# Mutational analysis of a minibinder against integration host factor

Target, integration host factor from Streptacidiphilus (possibly a single domain): MDRHFLHKRRPHPGRPDDADAGERARVLAELADGRALADVLDHEHAVVDAMPVRELLEALPGVDKIHAAQLTHALGIAERRTAGGLSDRQRQRLREAFPPPAAA

Starting design, an 82-residue minibinder: QSEIKEIEYPLNNSNEEWEKIFAKFKEEMEKELGIDYSKVREVARYPNFRALRYEEDGVLYRLSLLKLDGRVILGYYREDLQ

A model of the two together, with the target as the first chain:
């Protein structure tokens, strides 16, 4: 099943973004609904690798733009660093701050 | 004041760790800024991260505490609201 789609190569004027924009919005909505950031980083590479880490952090419940900036500064993550651009150390620091739901 | 402070704090002392962190943070905020810490609200709570807010007289203070690599980093950010 192709999902589609027929006319992805000539986007209509009412479709400024491809599926990438829709998938980013889905991931942000899932984070806002409580999905663990670590799970997103581990399982959504095709979507989040091009997304700024600050944008992902801003989606977390209770974390606004300033809290996200404080987090990236404290974690040593550049303001425009994308999730795909994270070093192994930066990625591990994010997992430590926002671990997956504990099995208990 | 837009600054991040770093305090080294052992991770294996969970409940005492957070209470000691808050007590020190409260002391610093009250001493230097005259902020009434009883008006500070916790707006995010994660196992290793706390986000707090305090708003007074058109100024918003965003405060953060992050446990990382066996230490705690205190964040303090003042923003003038329009």
């Amino acid at each position: 099943m192709d999902r589609h789609f027929l006319h992805k190569r000539r986007p209509h004027p009412g479709r400024p973004d491809d599926a990438d924009a829709g998938e980013r919005a889905r991931v942000l909505a899932e984070l806002a609904d409580g999905r663990a950031l670590a799970d997103v980083l581990d399982h959504e590479h095709a979507v989040v690798d091009a997304m700024p880490v600050r944008e992902l952090l801003e989606a977390l419940p209770g974390v606004d733009k300033i809290h996200a900036a404080q987090l990236t500064h404290a974690l040593g993550i550049a303001e425009r660093r994308t999730a795909g651009g994270l070093s192994d150390r930066q990625r591990q620091r994010l997992r430590e701050a926002f671990p997956p739901p504990a099995a208990a | 004041q837009s600054e991040i402070k770093e305090i080294e704090y052992p991770l294996n002392n969970s409940n005492e760790e957070w209470e000691k962190i808050f007590a020190k943070f409260k002391e610093e905020m009250e001493k230097e800024l005259g902020i009434d810490y009883s008006k500070v609200r916790e707006v995010a709570r994660y196992p290793n991260f706390r986000a707090l807010r305090y708003e007074e007289d058109g100024v918003l203070y965003r405060l953060s505490l992050l446990k990382l690599d066996g230490r705690v980093i205190l964040g303090y950010y003042r923003e003038d609201l329009q």

The site comprised the target's Leu60–Asp64 loop, helical residues within Ile66–Leu75 and Arg89–Ala97, and the loop residues Phe98 and Pro99. The binder covered it with strands and their connecting loops. All structures and effects on binding were computed, not measured.

Each trial was compared with the best design so far. Mutated residues belong to the binder, and the partners they contact belong to the target.

## Trial 1: Ile4→Ala, Leu63→Met

Ile4, in a loop, packed against Gln70 and His73, while Leu63, on strand 4, only grazed His67 and Gln70. Predicted stability was essentially unchanged, and the starting design was kept. Ala4 made no lasting contact and Met63 remained marginal, suggesting that Ile4's packing contributed little.

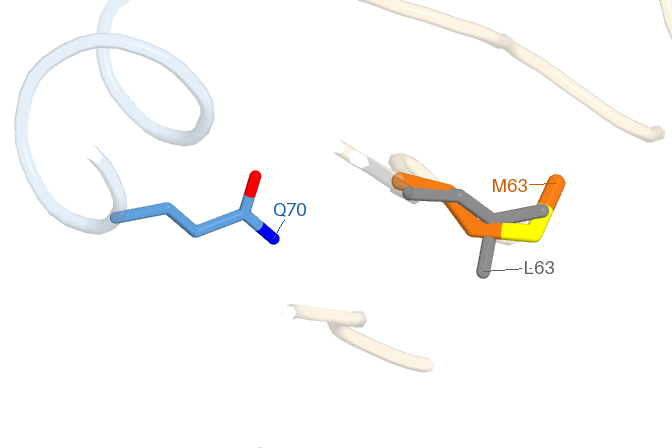
Leu63→Met near target Gln70, with the old side chain gray, the new one orange and the target blue. Each close-up shows one of several predicted models, with close polar atoms joined by dashes; the text follows the consensus of the predictions, so the two can differ.

## Trial 2: Ala44→Pro, Phe49→Tyr, Arg62→Glu, Asp69→Tyr

Ala44, on strand 2, touched Gly62, and Phe49, on strand 3, packed against Leu71 and Phe98. Arg62, on strand 4, paired with Asp64 and contacted Ile66, His67 and Gln70, while the loop residue Asp69 paired with Arg89 and Arg93. The mutations were predicted to destabilize the complex severely and were discarded. No reliable binding arrangement emerged. Plausible causes included proline disrupting a strand, glutamate repelling Asp64 and the loss of Asp69's charge.

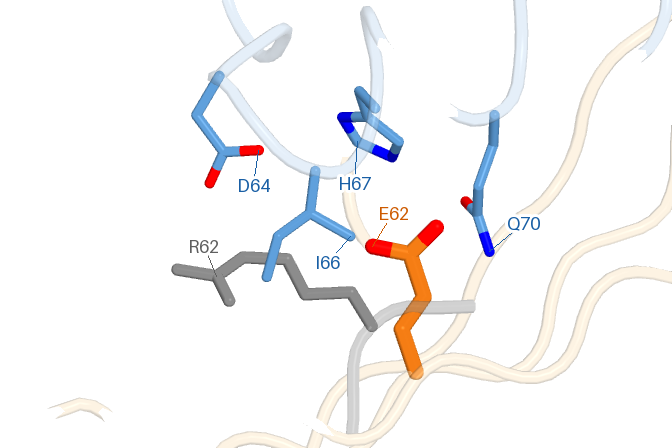
Arg62→Glu with target Asp64, Ile66, His67 and Gln70.

## Trial 3: Pro47→Leu, Ala51→Ser

Pro47, in a loop, rested on Pro99, and Ala51, on strand 3, on His67. Strong destabilization was predicted, so the pair was dropped. Both contacts persisted and Ser51 hydrogen-bonded to the Gly62 backbone, but the binder's Leu52 lost its backbone hydrogen bond to His67. The new polar interaction may have pulled the strand out of position.

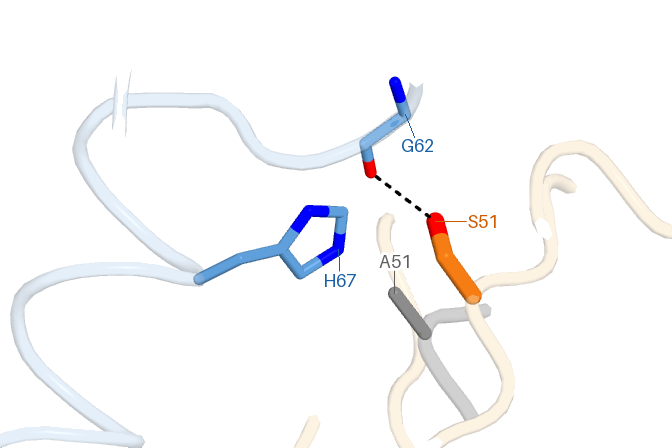
Ala51→Ser with target Gly62 and His67.

## Trial 4: Tyr46→Leu, Leu66→Ile

The loop residue Tyr46 hydrogen-bonded to the Pro61 backbone and packed against Phe98; Leu66, on strand 4, touched Leu71 and Leu75. This variant was predicted to be far less stable and was rejected. Leu46 reached Leu60 and Phe98 but lacked the hydrogen bond, Ile66 lost Leu75, and the binder's Asp69 separated from Arg89. New packing, including binder Phe49 against Val63, apparently could not compensate.

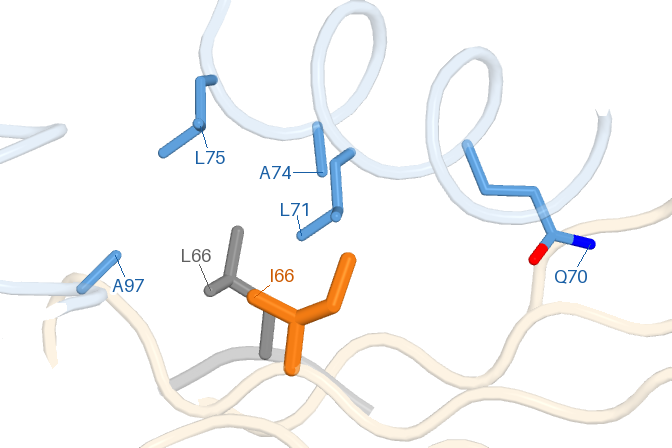
Leu66→Ile with target Gln70, Leu71, Ala74, Leu75 and Ala97.

## Trial 5: Leu68→Ile, Asp69→Arg

Leu68, on strand 4, packed against Leu75 and Arg93, beside Asp69's salt bridges to Arg89 and Arg93. The pair was predicted to destabilize the complex and was not retained. Ile68 exchanged Leu75 for Glu96, and Arg69 merely brushed Gln92 and Glu96. Placing a positive charge near the target's arginines, at the expense of the salt bridges, was the likelier cause.

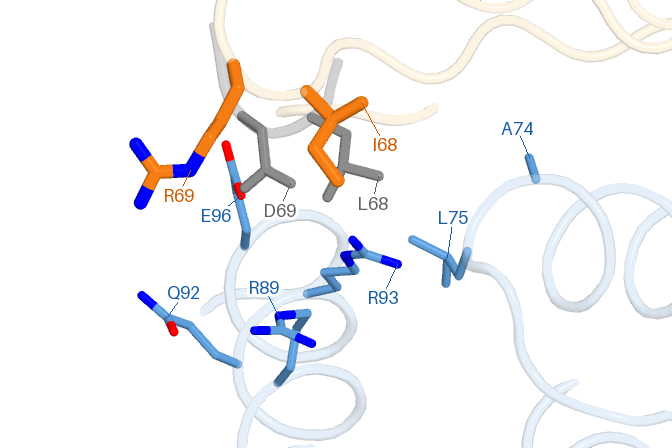
Leu68→Ile and Asp69→Arg with target Leu75, Arg89, Gln92, Arg93 and Glu96.

## Trial 6: Arg53→Lys, Arg62→Thr

Arg53, on strand 3, hardly reached His67, whereas Arg62 bridged to Asp64, packed against Ile66 and His67, and bonded through its backbone to Gln70. The mutations were predicted to stabilize the complex greatly, giving a new best design. Lys53 took over the salt bridge and packed against His67, Thr62 preserved the other contacts, and the binder's Tyr46 gained Val63. Supplying the charge from position 53 may have allowed a closer fit, although neither mutation was tested alone.

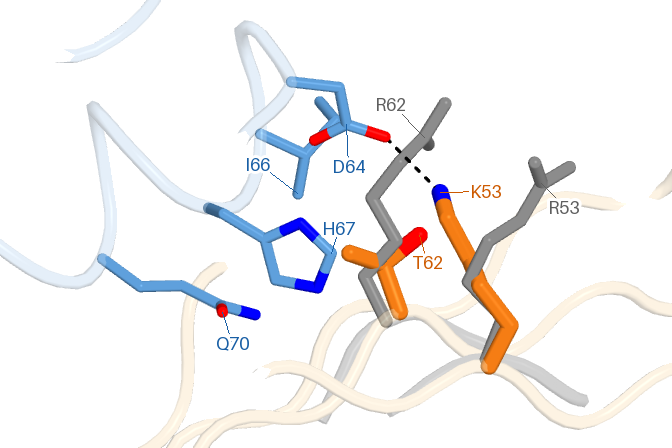
Arg62→Thr and Arg53→Lys with target Asp64, Ile66, His67 and Gln70.

## Trial 7: Val43→Glu, Leu68→Val

Val43, on strand 2, skimmed Gly62 and His67, and Leu68 lay against Leu75 and Arg93. Predicted stability held level, and the trial 6 design remained the best. Glu43 stayed peripheral, and Val68 kept only Arg93. Contact with Leu75 from this position thus seemed dispensable, further implicating the charge reversal in trial 5.

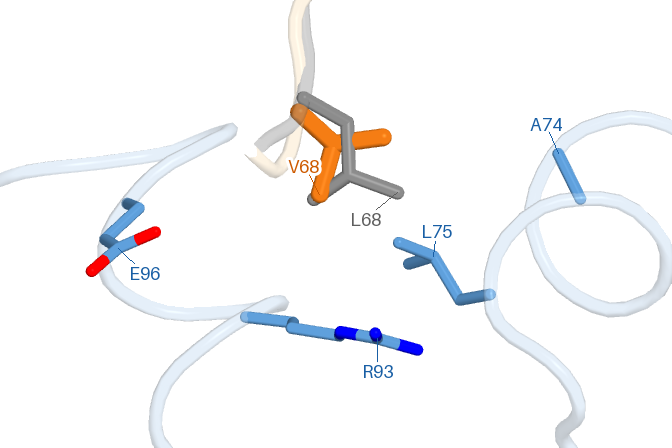
Leu68→Val with target Ala74, Leu75, Arg93 and Glu96.

## Trial 8: Ile4→Met, Glu6→Lys

Ile4 now touched Ala69 and Gln70, while Glu6, on strand 1, packed against and hydrogen-bonded to His73 and Ala74. The pair had no clear predicted effect and was set aside. Met4 matched the isoleucine's contacts, and Lys6 only packed against His73, suggesting that Glu6's hydrogen bonds were not essential.

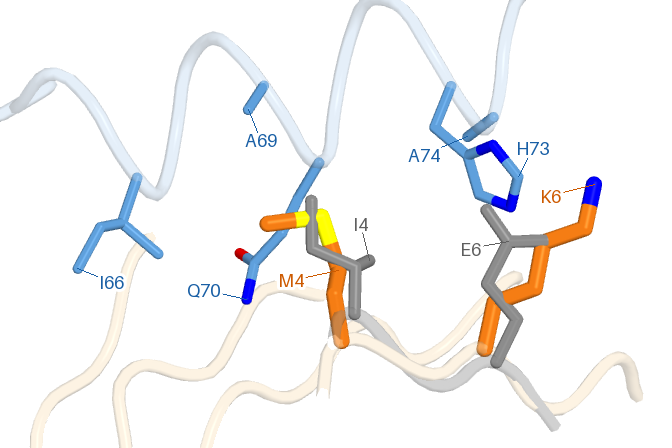
Glu6→Lys and Ile4→Met with target Ala69, Gln70, His73 and Ala74.

## Trial 9: Glu6→Asp, Pro47→Tyr, Ala51→Gly, Tyr77→Ala

Glu6 contacted His73 and Ala74, Pro47 touched Pro99, Ala51 touched His67, and Tyr77, on strand 5, covered Ile66. The complex was predicted to be about as stable as before, so none was adopted. Asp6 kept the His73 hydrogen bond, while Gly51 and Ala77 retained only glancing contacts. Tyr47 and the binder's Asn48 gained backbone hydrogen bonds to Ala97, possibly offsetting the lost packing.

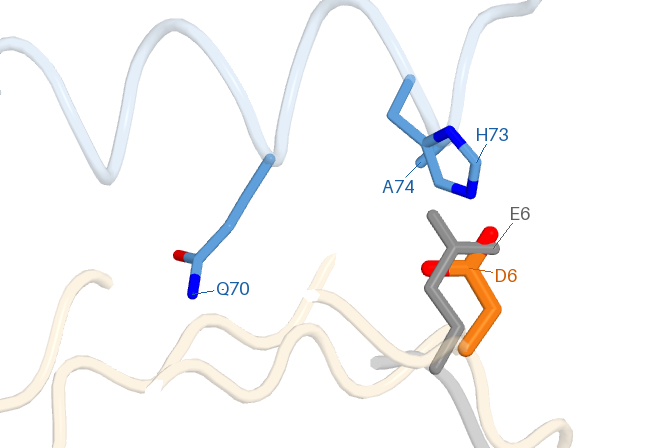
Glu6→Asp with target Gln70, His73 and Ala74.

## Trial 10: Glu6→Phe, Phe22→Met, Thr62→His, Leu63→Phe

Glu6 engaged His73 and Ala74, and Phe22, in helix 1, had no steady partner. Thr62 contacted Ile66, His67 and Gln70, and Leu63's backbone bonded to His67. Neither stabilization nor destabilization was predicted, and the best design stood. Phe6 packed against Gln70 and His73, and His62 bonded to Asp64 but left His67. The binder's Tyr46 lost Pro61 and Val63, so gains and losses may have cancelled.

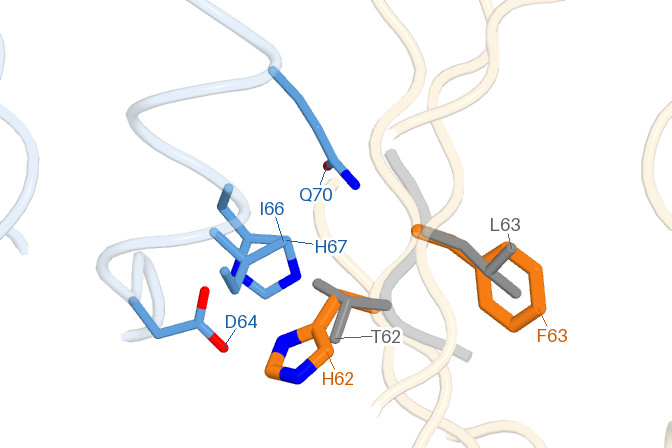
Thr62→His and Leu63→Phe with target Asp64, Ile66, His67 and Gln70.

## Trial 11: Ile4→Val, Phe49→Ile, Gly75→Met, Tyr77→Val

Ile4 touched Ala69 and Gln70, and Phe49 lay against Leu71 and Phe98. On strand 5, Gly75 grazed Gln70 and Tyr77 covered Ile66. Predicted to destabilize the complex, the set was discarded. Ile49 and Val77 kept their partners, Ile49 added Ala97, and Met75 packed against Gln70 and Ala74. However, Val4 disengaged and the binder's Glu6 lost packing. Methionine may have crowded this edge, or isoleucine fitted less well than the aromatic ring.

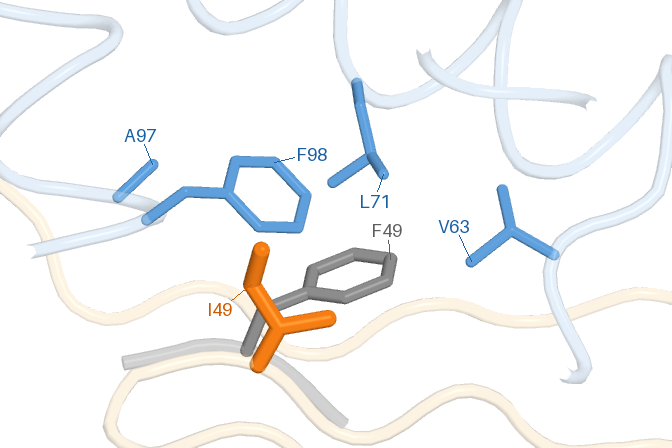
Phe49→Ile with target Val63, Leu71, Ala97 and Phe98.

## Trial 12: Ile4→Met, Glu6→Phe, Glu28→Val, Pro47→Ala

Ile4 contacted Ala69 and Gln70, Glu6 contacted His73 and Ala74, and Pro47 touched Pro99; Glu28, in helix 1, lay off the interface. Together the mutations were predicted to stabilize the complex, and all were carried forward. Met4 and Ala47 preserved their contacts, Val28 made none, and Phe6 packed against Gln70 and His73. Broader nonpolar coverage may have helped, but Met4 and Phe6 had each appeared in neutral variants, leaving the cause unresolved.

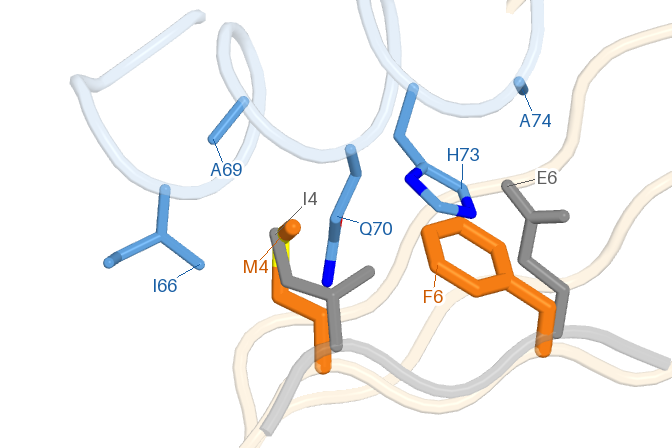
Glu6→Phe and Ile4→Met with target Ala69, Gln70, His73 and Ala74.

## Trial 13: Asn48→His, Leu52→Phe

The loop residue Asn48 hydrogen-bonded to the Glu96 backbone, and Leu52, on strand 3, bonded through its own backbone to His67. Stabilization was predicted, making this the best design so far. His48 packed against Glu96 and Ala97, and both it and the binder's Ala47 formed backbone hydrogen bonds with Ala97. Phe52 kept the His67 bond, while binder Arg71 no longer lay close to the like-charged Arg93. Better seating of the loop was a plausible explanation.

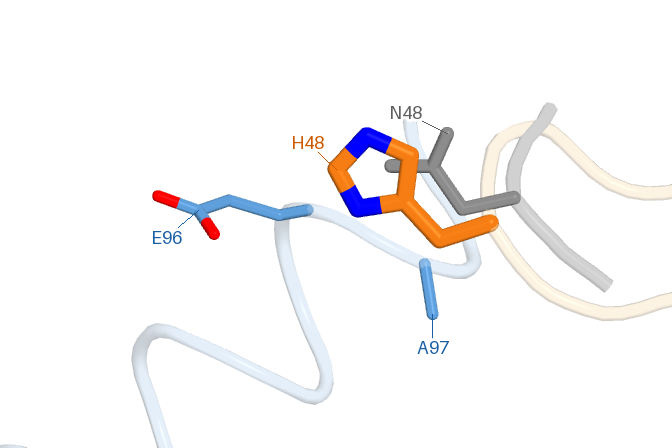
Asn48→His with target Glu96 and Ala97.

## Trial 14: Lys53→Gly, Ser64→Gln

Lys53 formed the salt bridge with Asp64, and Ser64, on strand 4, hydrogen-bonded to Gln70. The pair was predicted to destabilize the complex and was rejected. Gly53 lost contact, Gln64 only packed against Gln70, and the binder's Met4 and Tyr46 shed some packing. Losing these polar anchors probably loosened the interface.

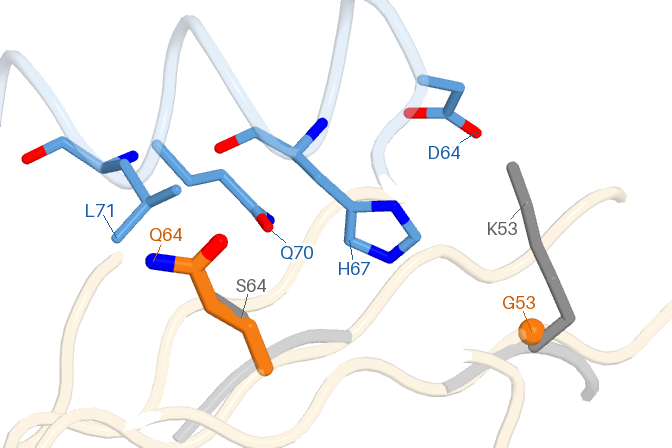
Ser64→Gln and Lys53→Gly with target Asp64, His67, Gln70 and Leu71.

## Trial 15: Asn12→Asp, Ala23→Glu

Neither Asn12, in a loop, nor Ala23, in helix 1, had a steady target partner. Predicted stability barely moved, and the trial 13 design was kept. The added negative charges also made no lasting contacts, which likely explained the indifference.

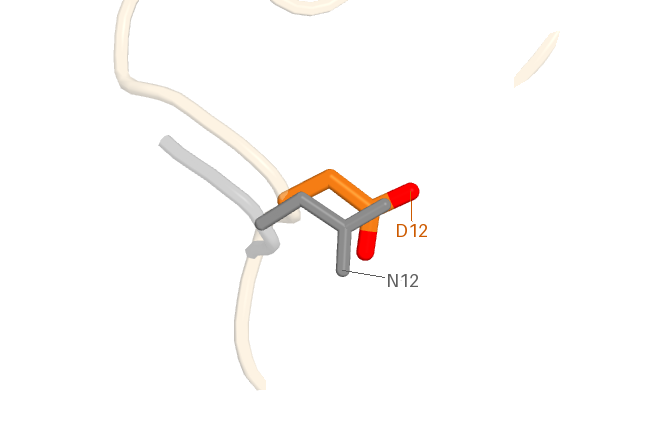
Asn12→Asp, with no target residue close enough to draw.

## Trial 16: Ser14→Pro, His48→Asn, Thr62→Asn, Tyr77→Leu

Ser14 lay in a loop off the interface. His48 engaged Glu96 and Ala97, Thr62 contacted Ile66, His67 and Gln70, and Tyr77 covered Ile66. The set was predicted to destabilize the complex and was dropped. Asn62 and Leu77 preserved their contacts, but Asn48 reverted to bonding with the Glu96 backbone, and binder Met4 and Tyr46 lost some packing. This was consistent with a benefit from His48, without isolating it.

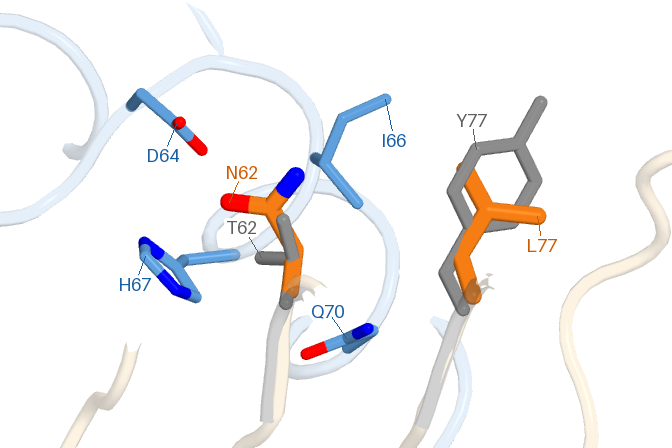
Thr62→Asn and Tyr77→Leu with target Asp64, Ile66, His67 and Gln70.

## Final design

The best design overall came from trial 13 and combined the mutations of trials 6, 12 and 13. Its interface was confidently modelled, and its complex was predicted to be far more stable than the starting one.

Final sequence: QSEMKFIEYPLNNSNEEWEKIFAKFKEVMEKELGIDYSKVREVARYAHFRAFKYEEDGVLYTLSLLKLDGRVILGYYREDLQ

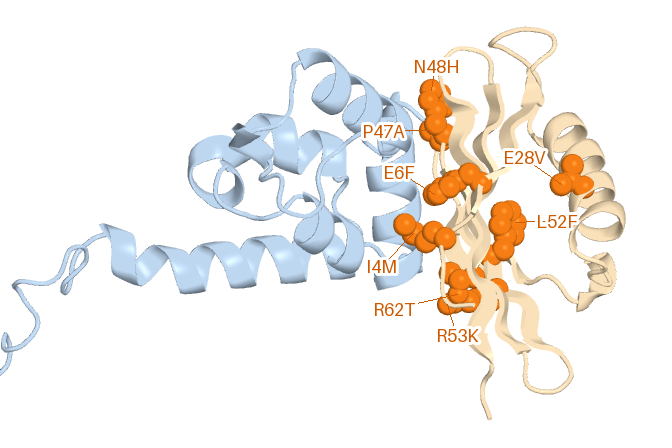
The final complex, with the target pale blue, the binder pale orange and side chains that differ from the start as orange spheres.

## What the target wants from a binder

The predictions favored a nonpolar center, with binder Phe49 and Leu66 covering target Leu71, Leu75 and Phe98, and Tyr46 adding a hydrogen bond to the Pro61 backbone. Complementary charges flanked it: Lys53 for target Asp64, and Asp69 for Arg89 and Arg93. Compact Ala51, Thr62 and Ser64 suited target His67 and Gln70, alongside binder backbone hydrogen bonds. At the edges, Ala47 and His48 fitted against target Ala97, and Met4 and Phe6 against His73.

The predictions disfavored variants that removed the Asp64 or arginine pairings, placed like charges beside them, or disturbed the backbone bond from position 52 to His67. Even conservative replacements in the nonpolar center appeared in destabilized variants. Because mutations were always combined, these individual preferences remain inferences.